Designing a minibinder against Fusicatenibacter thioredoxin

How can a small protein grip a surface where oily side chains, exposed backbone and positive charges lie side by side? Covering nonpolar atoms is generally favorable, but each polar group taken out of water needs a new partner. This site on Fusicatenibacter thioredoxin, built mostly from loops and a strand, poses that problem to a 77-residue minibinder.

Target sequence: MVEKILDTEIEEKVLKADHPVILDFWNQGCGPCQALGPVLEELSEEEKDIKFYSIRIDEGKEAVKRFRVMAAPTLLFIKGGTVKKKTIGFRSKESIAAVIEEQLRA

Starting binder: GLTSKLERYKDEDGDDVSIVKTFDEDGNLLLVAVDKNGSFHIDLELMKEYGIPFDEEEEDEYYDAYLEAQDFLEENQ

Modelled complex:
């Protein structure tokens, strides 16, 4: 399940997490974001040690600034409080799974 | 330096839309960003329609241009 979060939740749920996090920045009326949503939901059910969050760009302005987000969709792959990889635009399930393996698994 | 142009219109639903086109020093269109309902971001679909390559490996250059486009929009609203 991809959980919606707010700017105020980033520090505790994302940066201080003791597990890997994938954070999806999305925008209303964004076709590629709509295509990415189901992909992330599938991965969230398969990757049980990774927490998946989403945040609307217009509701997460501090997070947008903090992580230098300039387009939707943008995915952040985070482990140990640091961003390991940032991807911009739609990516297939296979592509995202490869990033998980390369960047989030020790 | 970079230069920007602002275009404004109303979409089919009557919402205000601002488009900022940012050009490099040679006059080539570098990026297209859209402001709608207080959300200002690079429009990847419009950039594709304009034939503008977007290489995420060049993120810092795009981000600098994006920030200048945002400042330009704020100064011209």
């Amino acid at each position: 399940m991809v959980e919606k979060i707010l700017d105020t939740e980033i520090e505790e749920k994302v940066l201080k997490a003791d597990h890997p996090v994938i954070l999806d920045f999305w925008n209303q009326g964004c076709g590629p974001c709509q295509a990415l949503g189901p992909v992330l939901e599938e991965l969230s059910e398969e990757e049980k040690d990774i927490k998946f969050y989403s945040i609307r760009i217009d509701e997460g302005k501090e997070a947008v600034k903090r992580f230098r987000v300039m387009a939707a969709p943008t995915l952040l792959f985070i482990k140990g409080g640091t961003v390991k990889k940032k991807t911009i635009g739609f990516r297939s399930k296979e592509s995202i799974a490869a990033v998980i393996e390369e960047q989030l698994r020790a | 330096g970079l230069t920007s142009k602002l275009e404004r219109y109303k979409d089919e639903d009557g919402d205000d839309v601002s488009i900022v086109k940012t050009f490099d020093e040679d006059g080539n269109l570098l990026l297209v960003a859209v402001d709608k309902n207080g959300s200002f971001h690079i429009d990847l679909e419009l950039m594709k329609e304009y034939g503008i390559p977007f290489d995420e490996e060049e993120e810092d250059e795009y981000y600098d241009a994006y920030l200048e486009a945002q400042d330009f929009l704020e100064e011209n609203q």

All structures and binding changes here are computed, and none has been checked by experiment. Each step mutates the working design, meaning the best binder so far, and is compared with it.

Is binding worse or better with Asp60Glu + Tyr63Phe? Worse, by prediction. In the binder's second helix, Asp60 forms a salt bridge with target Arg68, while Tyr63 lies against target Arg68 and Met70. The mutations lengthen the acid and remove the ring's hydroxyl. The variant cannot be placed reliably on the target, so contacts do not show which change matters.

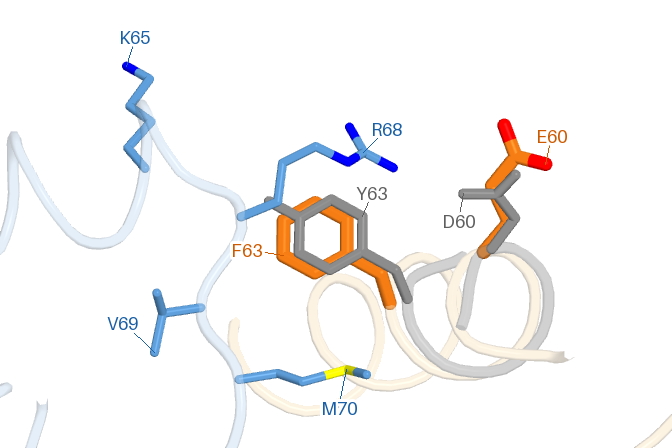
Asp60Glu + Tyr63Phe near target Arg68 and Met70, with old side chains gray, new ones orange and target residues blue. Dashes in these pictures mark polar contacts in a single prediction; the text follows the consensus of the predictions, so the two can differ.

After Ile42Trp + Tyr66Trp, does binding go down? Yes, predicted binding falls sharply. Binder Ile42, in the fourth strand, makes a backbone-to-backbone hydrogen bond with target Met70, and both it and Tyr66, in the second helix, touch that methionine. Two bulky indoles may crowd it, though the variant's bound arrangement is uncertain.

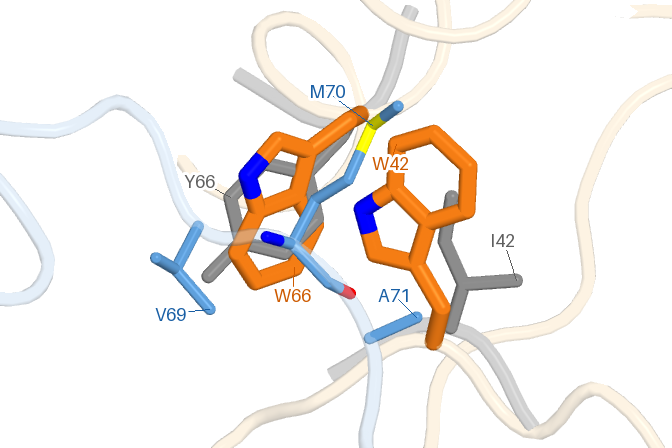
Ile42Trp + Tyr66Trp, overlaid on the earlier design's pose, beside target Val69, Met70 and Ala71.

Does the Ser39Ile variant bind less or more avidly? About equally, in the prediction. On the binder's fourth strand, serine only grazes target Asn27, Ile57 and Asp58, whereas isoleucine rests against Asn27 and Asp58. Hydrocarbon may gain little from such polar neighbors, and the mutation is set aside.

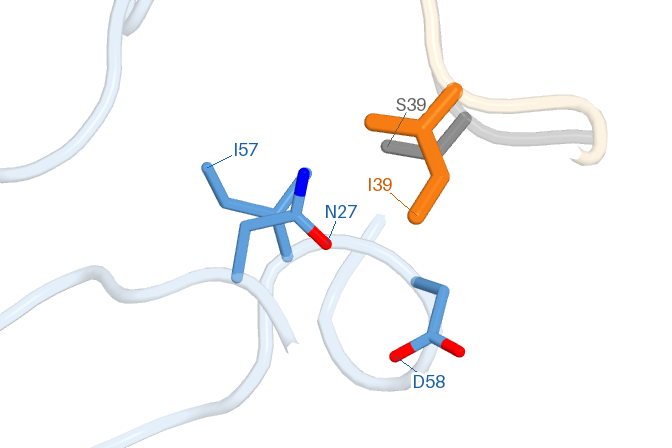
Ser39Ile with target Asn27, Ile57 and Asp58.

Is binding preserved in the His41Gln variant? Preserved and improved, as computed. Histidine, also on the fourth strand, hardly reaches target Met70 and Ala71, while glutamine settles against target Ile57 and Met70. A flexible polar chain may fit here more easily than a rigid ring. His41Gln enters the working design.

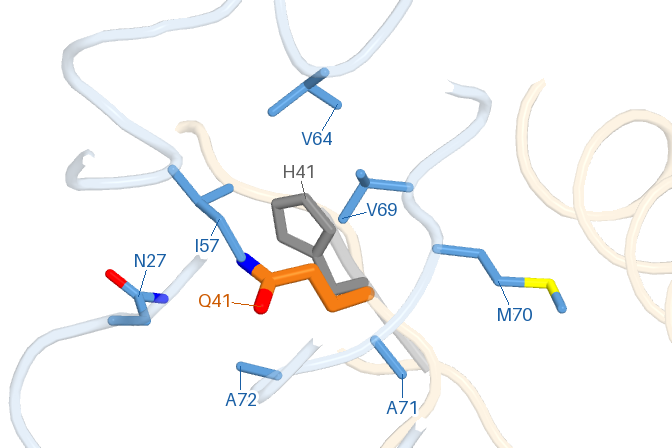
His41Gln among target Ile57, Met70, Ala71 and Ala72.

Does Ser39Ile + Lys48Ala + Glu59Met compromise recognition of the target? No, predicted recognition improves, and all three mutations are kept. In the second helix, position 59 trades a salt bridge with target Lys86 for packing against target Met70, Lys86 and Ile88, a setting that plausibly suits a flexible nonpolar chain. Binder Ile39 meets target Asn27, while position 48, in the first helix, has no lasting contact either way.

Elsewhere, binder Gln41 gains a hydrogen bond to the backbone of target Ala72, and binder Glu57 and Asp60 pair with target Lys85 and Lys86, respectively. Contacts with target Ile57, Ala71 and Pro32, made by binder Gln41, Leu44 and Glu45, are lost. No single mutation can take the credit.

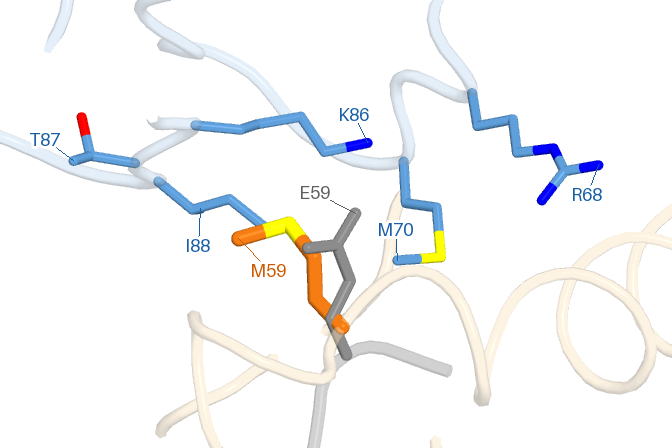
Glu59Met with target Met70, Lys86 and Ile88.

Would Gln41Val + Tyr66Trp bind better or worse than the working design? Far worse, the prediction says. Valine cannot make glutamine's side-chain hydrogen bond to target Ala72, and tryptophan adds bulk where tyrosine meets target Met70. Either could hurt, but no dependable bound structure emerges.

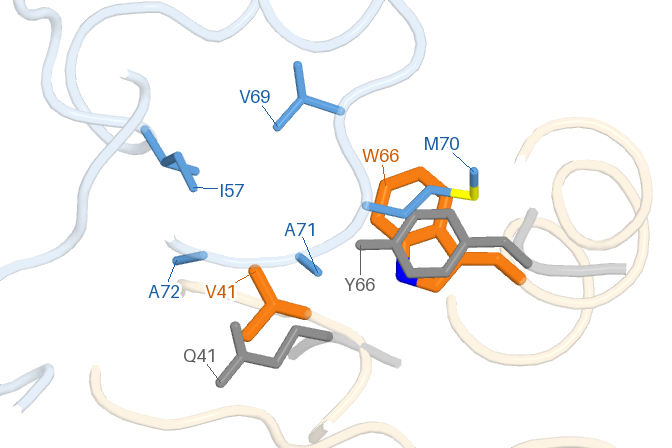
Gln41Val + Tyr66Trp near target Met70, Ala71 and Ala72.

Is binding worse or better with Val34Thr? Neither; it is predicted to stay about level. This third-strand position makes no stable target contact before or after. Binder Met59 picks up a contact with target Thr87 without evident benefit, and the working design stands.

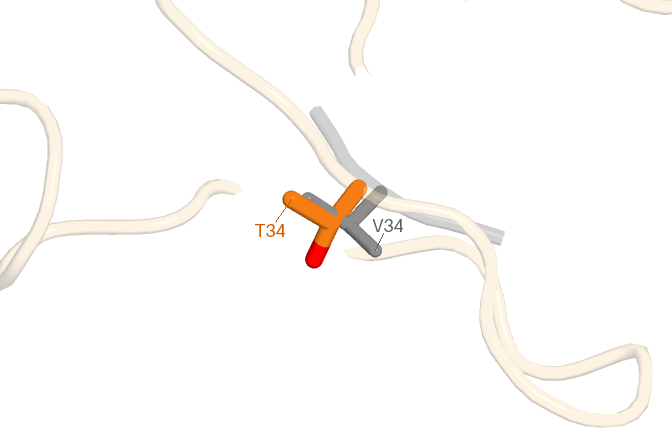
Val34Thr, with no target residue close enough to draw.

After Phe54Tyr, does binding go down? Yes, it is expected to weaken. Phenylalanine in this binder loop leans on target Ile88, which tyrosine only brushes. The added hydroxyl may be awkward to accommodate beside a nonpolar partner.

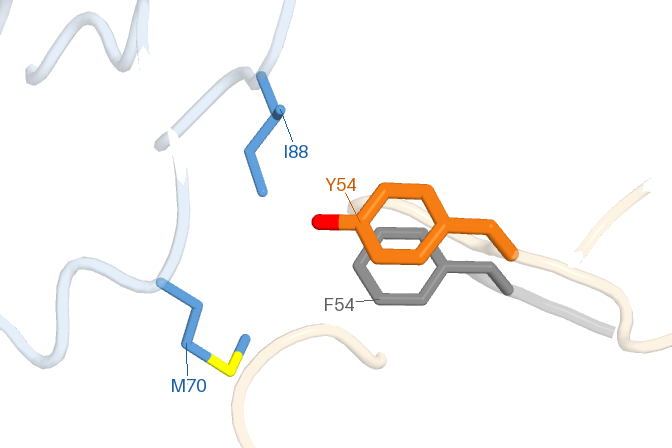
Phe54Tyr with target Met70 and Ile88.

Does Gln41Val + Ile42Leu bind less or more avidly than the working design? Much less avidly, by computation. The pair removes the amide that bonds to target Ala72 and reshapes the side chain against target Met70. This could unsettle the fourth strand's fit, although the variant's placement is too uncertain to tell.

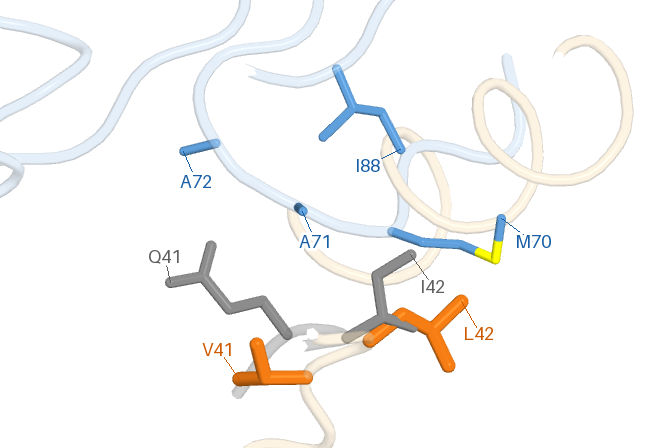
Gln41Val + Ile42Leu, superimposed on the earlier design's pose, near target Met70, Ala71, Ala72 and Ile88.

Is binding preserved with Val34Thr + Glu57Asp? Yes, and predicted to improve, so both mutations carry forward. Position 34 still has no steady partner, and binder Met59 again reaches target Thr87. In the loop before the second helix, Asp57 keeps glutamate's salt bridge to target Lys85. Since Val34Thr alone changes little, Glu57Asp probably supplies the gain, perhaps because a shorter chain gives up less freedom on pairing.

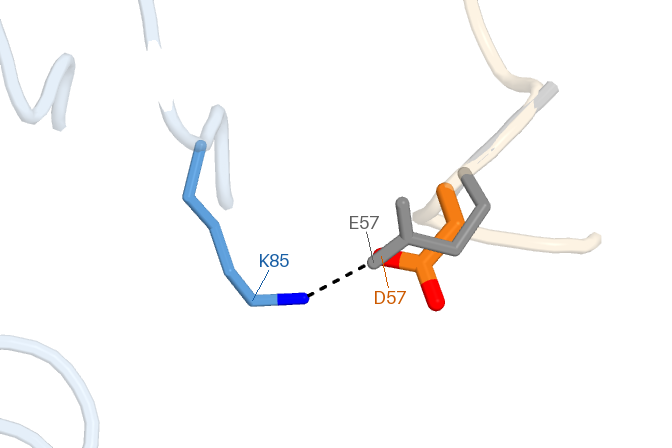
Glu57Asp beside target Lys85.

Does Val20Ile + Glu58Lys + Tyr66Trp compromise recognition? Yes, severely, in the prediction. Binder positions 20, in the second strand, and 58, in the loop, make no persistent contact in either form, and Trp66 still touches target Met70. However, binder Glu56 loses its contact with target Thr87 and its hydrogen bond to the target's Ile88 backbone, while Asp57 parts from target Lys85. Either the reversed charge or the larger ring might displace this acidic loop.

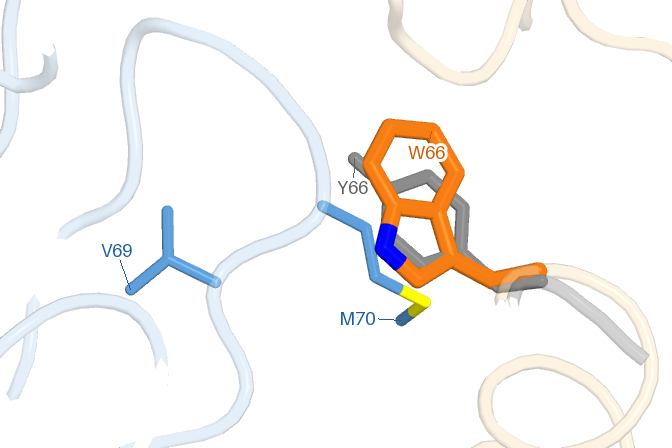
Tyr66Trp beside target Val69 and Met70.

Would Gln41Val + Phe54Tyr bind better or worse? Much worse, as modelled. Val41 touches target Met70 and Ala71 but lacks the bond to Ala72, and binder Met59 leaves target Met70, Lys86 and Thr87. Tyr54 now sits against target Ile88, which Phe54 only skims in the working design, and binder Ile39 gains target Asn27 and Asp58. The added packing apparently cannot repay the losses.

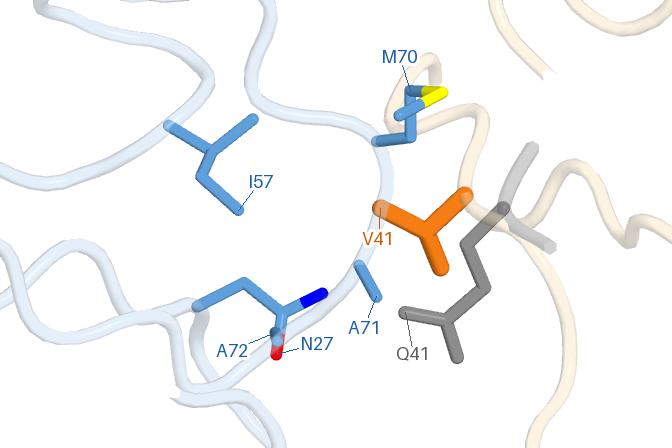
Gln41Val with target Met70, Ala71 and Ala72.

Is binding worse or better with Lys10Thr + Gln41Val + Tyr66Trp? Far worse, by prediction. Position 10, in the first strand, has no regular target contact before or after. Val41 and Trp66 both touch target Met70, but the hydrogen bonds to target Ala72 and Ile88 disappear, along with the salt bridges from binder Asp57 and Asp60. That polar loss may explain this step.

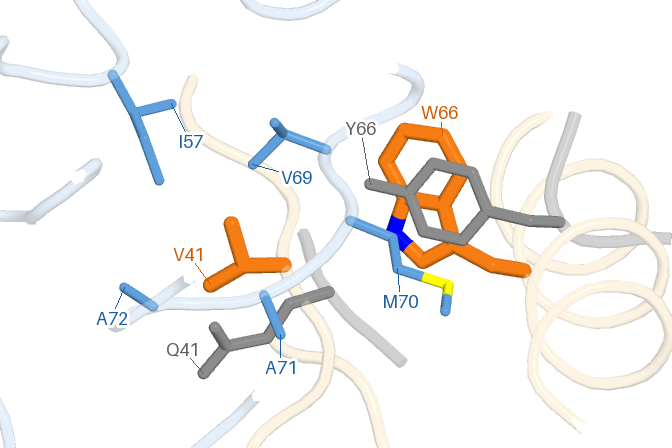
Gln41Val + Tyr66Trp with target Val69, Met70, Ala71 and Ala72.

After Gln41Phe + Met59Leu + Tyr63Glu, does binding go down? Yes, computed binding drops steeply. A ring replaces the amide bonded to target Ala72, a branched chain replaces the methionine spanning target Met70 and Ile88, and an acid replaces the ring on target Arg68 and Met70. Without a trustworthy bound structure, the cause remains open.

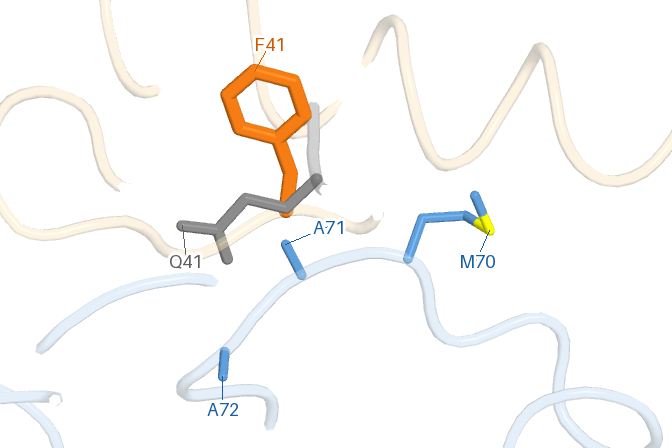
Gln41Phe near target Met70, Ala71 and Ala72.

Does Phe54Tyr + Tyr66Trp bind less or more avidly? Far less avidly, the calculation suggests. Position 54 still only grazes target Ile88, and position 66 stays on target Met70. Yet binder Glu56 loses its bond to target Ile88, Met59 leaves target Thr87, and Tyr62 leaves target Met70. Tryptophan may keep its own contact while disturbing others, though it is never tested alone.

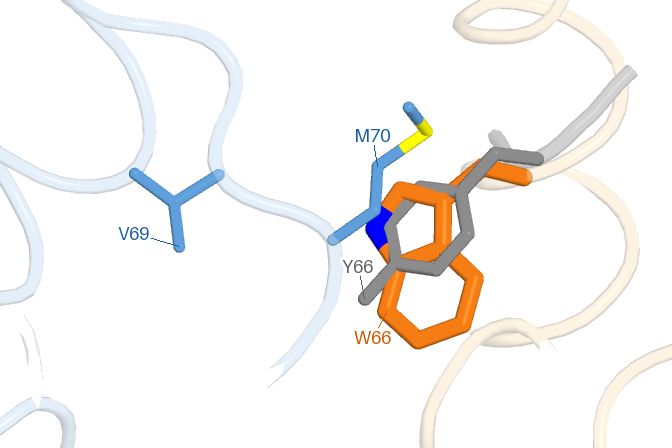
Tyr66Trp with target Val69 and Met70.

Is binding preserved when Gln41Val + Ile42Leu is made in the present working design? No, predicted binding is reduced. Leu42 retains the backbone bond and packing with target Met70. Val41 touches target Met70 and Ala71 without bonding to Ala72. Binder Ile39 gains target Asn27 and Asp58, while Met59 loses target Thr87. The missing hydrogen bond is again a plausible cause, but is not isolated.

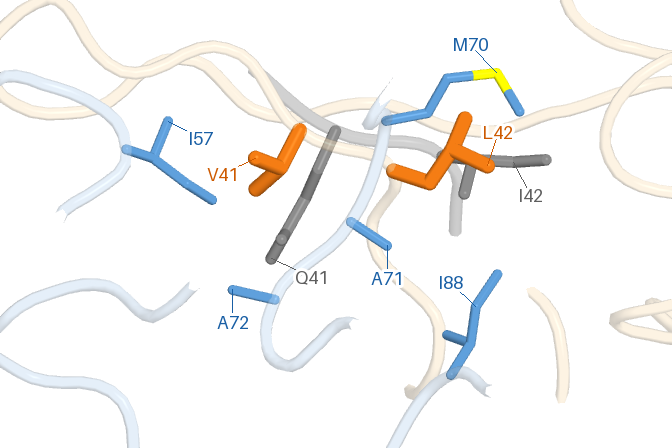
Gln41Val + Ile42Leu among target Met70, Ala71, Ala72 and Ile88.

The best design overall carries Val34Thr + Ser39Ile + His41Gln + Lys48Ala + Glu57Asp + Glu59Met. It is predicted to bind far better than the start, through a confidently modelled interface.

Final binder: GLTSKLERYKDEDGDDVSIVKTFDEDGNLLLVATDKNGIFQIDLELMAEYGIPFDEDEMDEYYDAYLEAQDFLEENQ

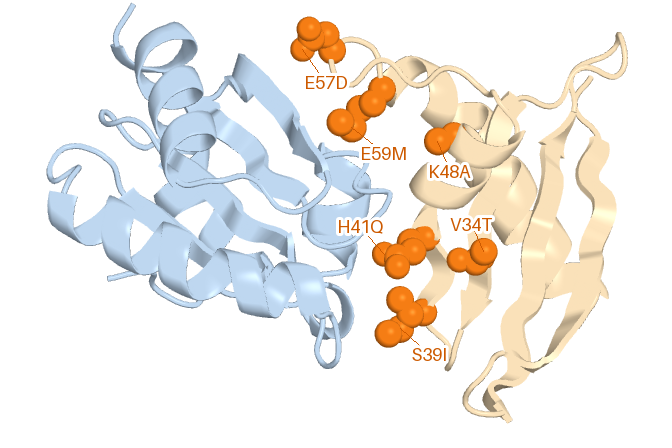
The final complex, with the target pale blue, the binder pale orange and side chains that differ from the start as orange spheres.

The predictions favor a binder that surrounds target Met70 with nonpolar and aromatic side chains, here Ile42, Met59, Tyr62, Tyr63 and Tyr66, with Leu44 and Met59 covering target Ile88. They also favor hydrogen bonds to the target's backbone: from binder Gln41 to Ala72, from the Ile42 backbone to Met70, and from Glu56 to Ile88. Binder acids complete the interface, with Glu56 meeting target Lys85 and Arg91, the short Asp57 meeting Lys85, and Asp60 meeting Lys86.

They disfavor tyrosine at binder position 54, and every tested combination that puts a nonpolar residue at 41, puts tryptophan at 66, or replaces Ile42 or Tyr63. On this target, extra packing appears to be a poor trade when it costs hydrogen bonds to the backbone.